# Predicted effects of mutations in a nanobody against YqfC

The target is the sporulation protein YqfC from Sporosarcina, possibly a single domain of it, and the binder is a 123-residue nanobody.

Target sequence: MKKLFALHPSITIDEFNSVRITGNYQLTTLTEQSVSLQTDDYALTIRGEDVTVLELTEQHVYISIIELTEVSIRHKPAEEKLYES

Starting nanobody: QLQLVESGGGLVQAGGSLRLSCTASGFTLVMGWFRQGPGKEREFVASILTAAGITNYADSVKGRFTISRDNAKNTLYLQMNSLKSEDTAVYYCAAGERLYSLKPEGTSEYDYWGKGTRVTVSS

Predicted complex (target, then binder):
Amino acid sequence: MKKLFALHPSITIDEFNSVRITGNYQLTTLTEQSVSLQTDDYALTIRGEDVTVLELTEQHVYISIIELTEVSIRHKPAEEKLYES
Amino acid sequence: QLQLVESGGGLVQAGGSLRLSCTASGFTLVMGWFRQGPGKEREFVASILTAAGITNYADSVKGRFTISRDNAKNTLYLQMNSLKSEDTAVYYCAAGERLYSLKPEGTSEYDYWGKGTRVTVSS
């Protein structure tokens, strides 16, 4: 029986102003108005009024947002990975 | 309600060491140590993101203090080495069930606080 060590990659935005990301990710910024993160293939930025992280593990993050104002998801070209910190 | 209980404070001579402990009664995403010296405002000492183990330190304690956590015991530690008289303070354990920033140094970023444990560093 294989152990499941990795969740399937996903980004889910729920109507209650929450975002759940599964799979490999790295938070890059977090303020009360904004969160930015990277997955293997995407750069994600979320803006709102009361951005907080409610769950944080190696392969899962759950983010709460009040008054969601922007979600930006960009596909990352392979060359951009060389210059990200 | 999450409860935090500190222990390990006491009197120690300058140059000595002391280890503080703080036991949390429930889930935390972030824990930290703050301190308040005589006539001063409460100031940040160190923080740890509990699942990721990422630490952050005030400049005044870098290289002398080490924050760590035993996840099995829900216990936060602060190892304080090379103590100076300036380290004399009441030390407070703080915790949050939400994360507001990646380097949470502000008191408003923590939802729960212990009663504090007194550390006195004598010359």

The site comprises target residues Tyr25 to Glu32 and Asp50 to Glu58, two stretches that are mostly strand, with loops at their ends. Numbering is sequential along each chain and follows no antibody scheme. All structures and changes in binding described here come from computation, not experiment. Each variant is compared with the reference, the best design so far, which is initially the starting nanobody.

## The CDR3 loop

The mutation p.Arg98Tyr lies in the binder's third complementarity-determining region (CDR3). The contacts of Arg98 are unknown, because the starting design cannot be placed reliably on the target. In this variant, the binder's predicted hold is weaker. Its placement is also uncertain, so no structural reason can be given.

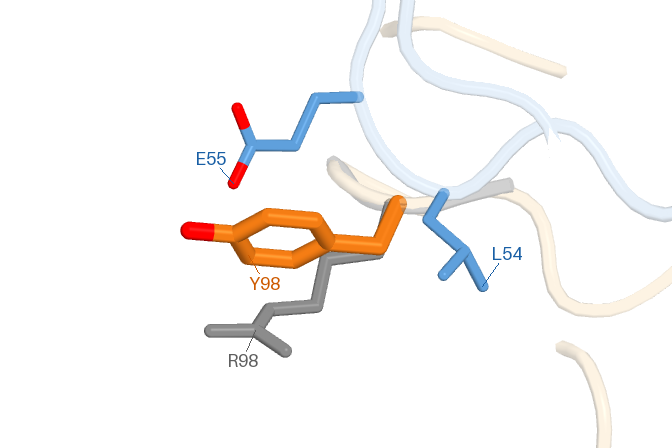
The p.Arg98Tyr mutation, with the old binder laid onto the new pose, showing the old side chain in gray, the new in orange and target Leu54 and Glu55 in blue. These views use one predicted model apiece and draw its polar contacts as dashes; the text goes by what most predictions agree on, which may be fewer bonds.

In the same loop, p.Leu102Ile moves the branch point of a side chain whose partners are likewise undefined. The likely effect is that binding gets weaker. No dependable complex emerges to explain the loss.

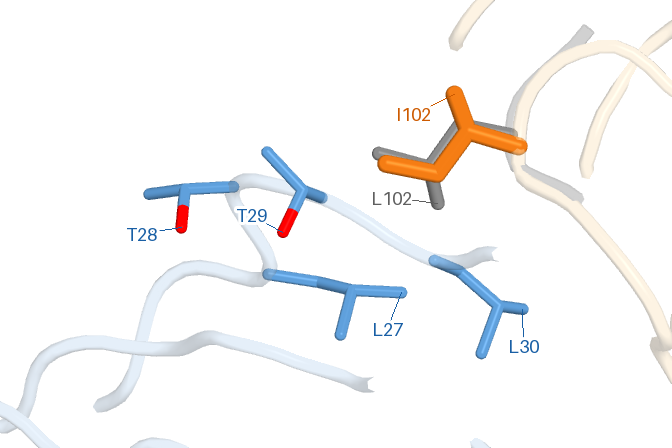
The p.Leu102Ile mutation with target Leu27, Thr28, Thr29 and Leu30.

## CDR2 and target Leu27

The mutation p.Ala52Gln gives a longer, polar side chain to a CDR2 alanine with no established contacts. The binder bearing it is predicted to stick to the target better than the reference. The complex is now defined, with Gln52 resting against target Gln26 and Leu27 and hydrogen bonding to the Leu27 backbone. Alanine's side chain cannot make this bond, which plausibly helps to fix the binder's orientation. This variant becomes the reference.

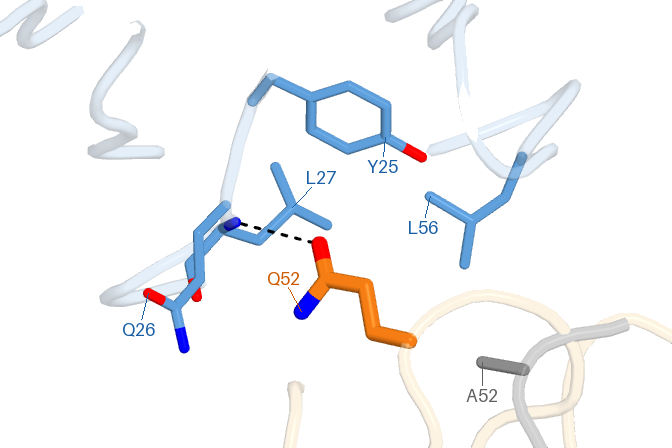
The p.Ala52Gln mutation with target Tyr25, Gln26, Leu27 and Leu56.

## Along target Thr52 to Thr57

Binder Leu99 contacts target Leu30 and Val53 and shares a backbone-to-backbone hydrogen bond with Val53. With p.Leu99Ile in place, the binder is predicted to underperform the reference by a wide margin. It no longer adopts a reliable position. Since the two residues are isomers, shape appears to matter here beyond hydrophobicity.

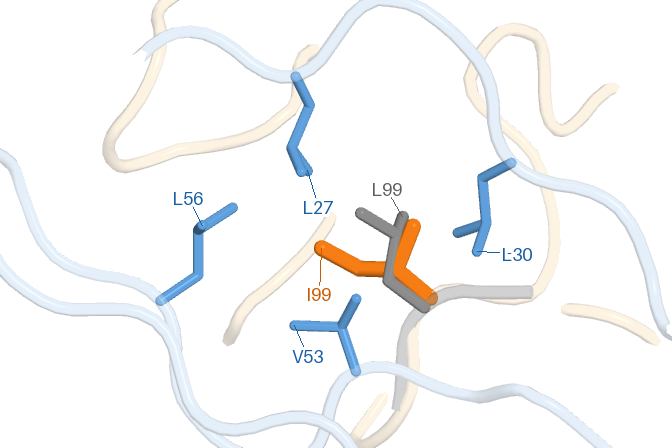
The p.Leu99Ile mutation with target Leu27, Leu30, Val53 and Leu56.

The mutation p.Arg98Tyr recurs on the Gln52 background, where Arg98 lies against target Thr52 and Leu54. In this variant, the computed hold on the target is far weaker. The binding mode becomes uncertain, perhaps because a rigid ring cannot follow the surface as arginine's flexible chain does.

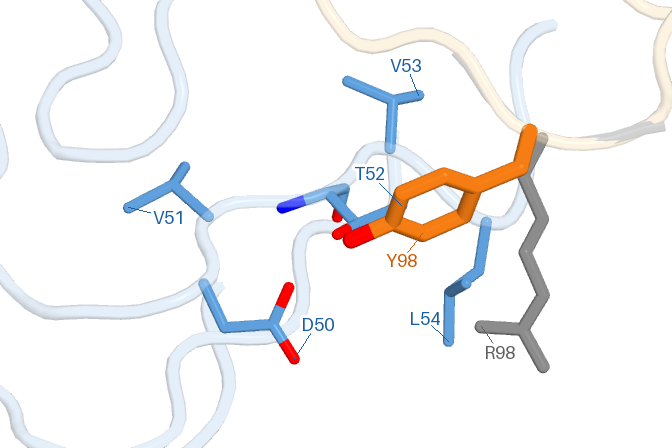
The p.Arg98Tyr variant laid onto the earlier design's pose, with target Asp50 to Leu54.

The mutation p.Leu99Tyr puts an aromatic ring where leucine meets target Leu30 and Val53. The likely effect is that binding gets much weaker. No new contacts can be trusted, but the ring may be too bulky to let the two backbones pair.

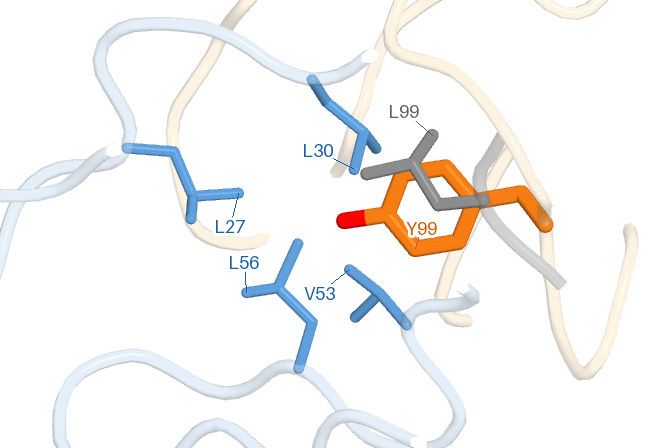
The p.Leu99Tyr mutation with target Leu27, Leu30, Val53 and Leu56.

In CDR1, p.Leu29Asn replaces a leucine that touches target Val53, Leu54 and Leu56. The resulting binder is expected to stick about as well as the reference. Asn29 hydrogen bonds to the backbone of target Leu54 and Leu56 and leans on Glu55, so polar contacts may offset the lost hydrophobic ones. The reference keeps Leu29.

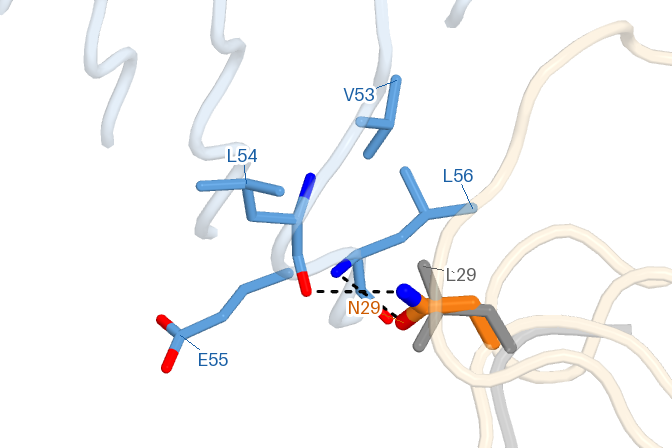
The p.Leu29Asn mutation with target Val53, Leu54, Glu55 and Leu56.

The mutation p.Arg98Trp substitutes the largest aromatic residue for the arginine on target Thr52 and Leu54. With it in place, the modelled binder falls far short of the reference. Its position is unresolved, as with tyrosine, suggesting that a broad ring is no substitute for arginine.

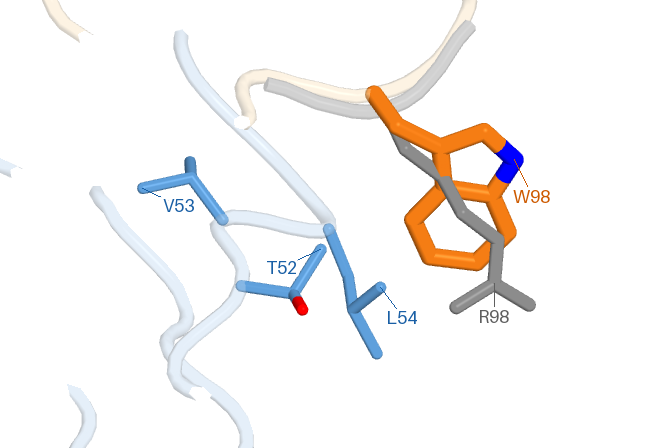
The p.Arg98Trp variant laid onto the earlier design's pose, with target Thr52, Val53 and Leu54.

In CDR2, Ala51 sits against target Leu56 and Thr57. In the p.Ala51Leu variant, the binder's predicted hold is weaker. The complex loses definition, possibly because leucine extends too far for the available space.

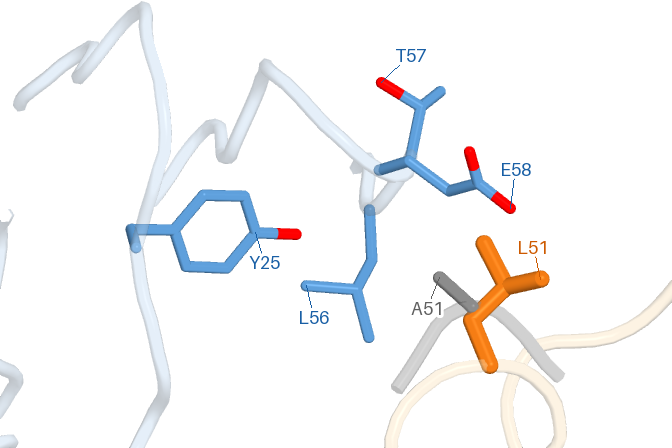
The p.Ala51Leu mutation with target Tyr25, Leu56, Thr57 and Glu58.

The mutation p.Arg98Leu offers target Thr52 and Leu54 a shorter, uncharged partner. The expected effect is that binding gets far weaker. Again no reliable arrangement is found. Ring bulk alone therefore cannot explain the losses at this position, and arginine's reach, charge or both probably matter.

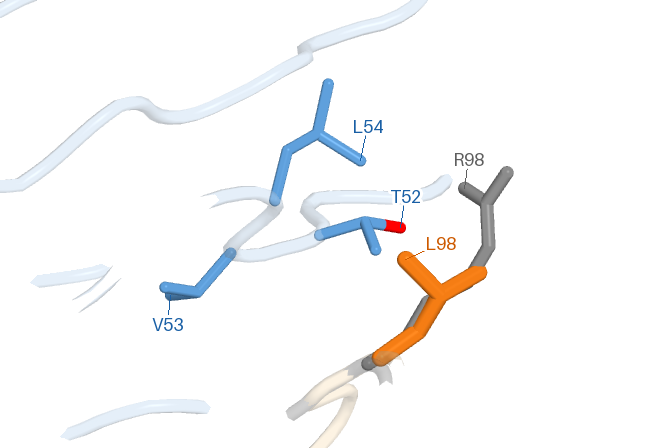
The p.Arg98Leu mutation with target Thr52, Val53 and Leu54.

The mutation p.Ala51Lys replaces the methyl group on target Leu56 and Thr57 with a long, cationic chain. The binder bearing it is predicted to stick worse than the reference. Its contacts cannot be assigned, but the result fits a limit on length shared with leucine, despite the acidic target Glu58 nearby.

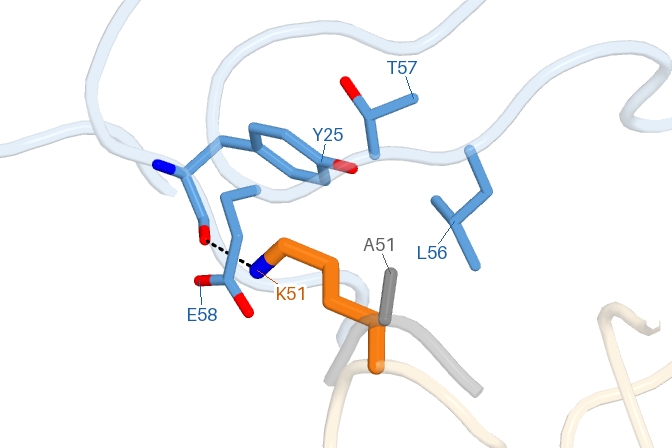
The p.Ala51Lys mutation with target Tyr25, Leu56, Thr57 and Glu58.

The mutation p.Leu99Gly removes the side chain that touches target Leu30 and Val53. With it in place, the binder is computed to underperform the reference severely, and its placement becomes unreliable. Glycine could in principle keep the backbone hydrogen bond, so lost packing or added flexibility is the likelier cause.

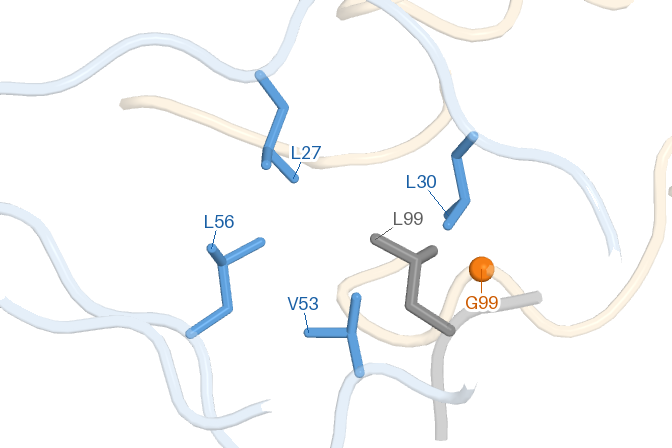
The p.Leu99Gly mutation with target Leu27, Leu30, Val53 and Leu56.

## Around target Glu32 and Asp50

Binder Tyr100 contacts only target Thr52. In the p.Tyr100Arg variant, the predicted hold on the target is far stronger. Arg100 keeps that contact, adds a hydrogen bond to Thr52, touches target Glu32 and forms a salt bridge with target Asp50. A long, positive side chain appears well suited to these acidic loops. This variant, which also carries Gln52, becomes the reference.

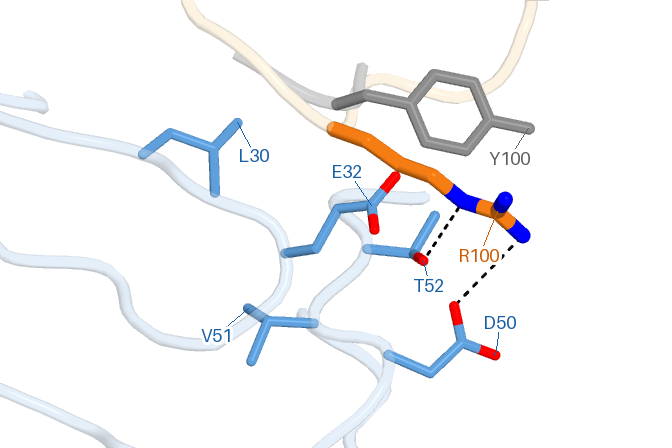
The p.Tyr100Arg mutation with target Leu30, Glu32, Asp50, Val51 and Thr52.

The mutation p.Arg100Phe returns a ring to the position now engaging target Glu32, Asp50 and Thr52. The likely effect is that binding gets much weaker. Like tyrosine, Phe100 merely rests on Thr52, which supports the inference that arginine's charge and hydrogen bonding account for its advantage.

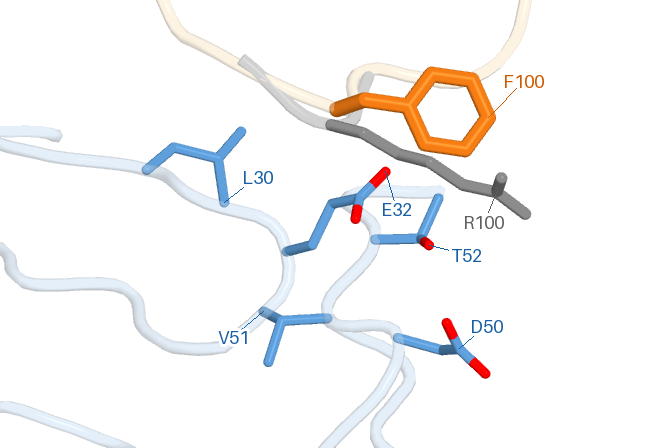
The p.Arg100Phe mutation with target Leu30, Glu32, Asp50, Val51 and Thr52.

## CDR2 and target Leu56

The mutation p.Ala51Val adds two methyl groups to the alanine against target Leu56 and Thr57. The binder bearing it is predicted to stick better than the reference. Val51 retains both partners and also reaches target Glu58. Compact branching may fill space that leucine and lysine overrun, although those were assessed before Arg100 was present. Val51 joins the reference.

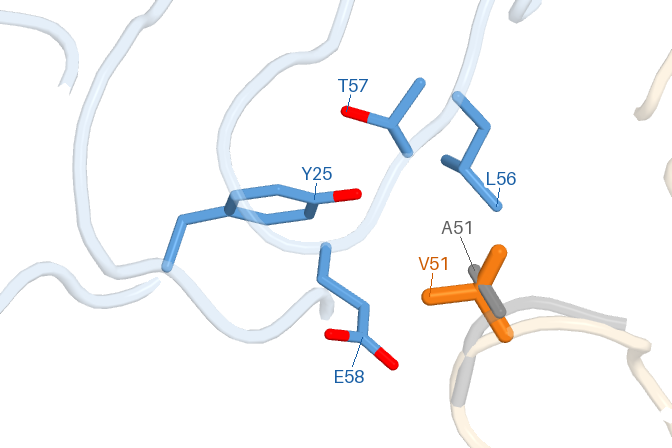
The p.Ala51Val mutation with target Tyr25, Leu56, Thr57 and Glu58.

## Polar positions in CDR3

The mutation p.Ser101Thr adds a methyl group to a serine that only grazes target Leu30. With it in place, the binder roughly matches the reference in predicted binding. Thr101 makes the same marginal contact, which probably explains the indifference, and Ser101 is retained.

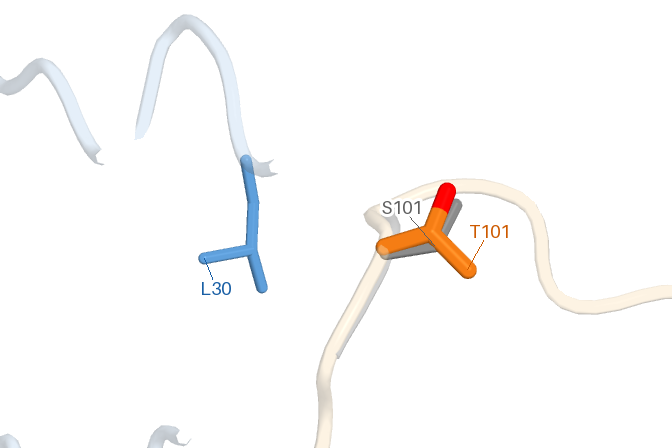
The p.Ser101Thr mutation with target Leu30.

Binder Glu109 has no persistent partner on the target. In the p.Glu109Asp variant, the computed hold is essentially unchanged. Aspartate preserves the charge and also makes no lasting contact, so the interface presumably stays the same. The reference keeps Glu109.

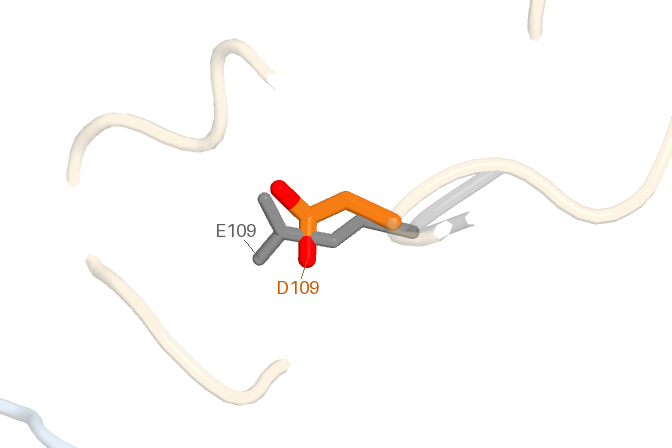
The p.Glu109Asp mutation, with no target residue close enough to be drawn.

## The interface as a whole

The best design carries p.Ala51Val/p.Ala52Gln/p.Tyr100Arg. It is predicted to bind far better than the starting nanobody, although confidence in its modelled interface is only moderate.

Final nanobody: QLQLVESGGGLVQAGGSLRLSCTASGFTLVMGWFRQGPGKEREFVASILTVQGITNYADSVKGRFTISRDNAKNTLYLQMNSLKSEDTAVYYCAAGERLRSLKPEGTSEYDYWGKGTRVTVSS

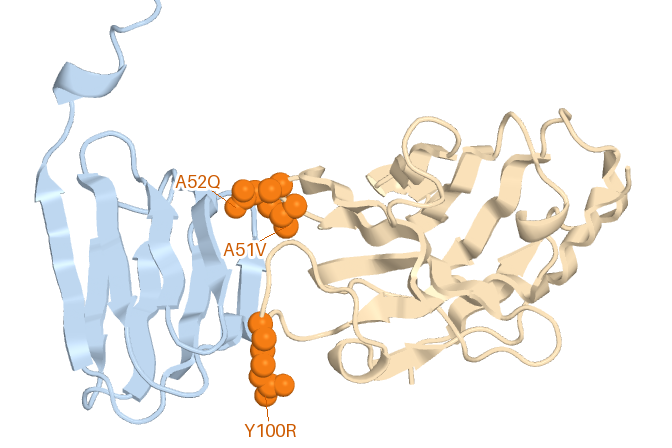
The final complex, with the target in pale blue, the binder in pale orange and the side chains that differ from the start as orange spheres.

The predictions favor a binder whose CDR3 runs along target Thr52 to Leu54. Arg98 lies across those two residues, Leu99 packs and pairs its backbone with target Val53, and Arg100 brings a positive charge to target Asp50. Binder Leu102 covers target Leu27 to Leu30. In CDR2, they favor a compact hydrophobic residue at position 51, against target Leu56 to Glu58, and a glutamine at position 52 that can hydrogen bond to the backbone of target Leu27.

Binder position 29 accepts either leucine's packing or asparagine's hydrogen bonds, and conservative mutations at 101 and 109 make little predicted difference. The predictions disfavor tyrosine, tryptophan or leucine at 98, isoleucine, tyrosine or glycine at 99, tyrosine or phenylalanine at 100, and the longer leucine or lysine at 51. Isoleucine at 102 is also disfavored, though it is assessed only in the starting design.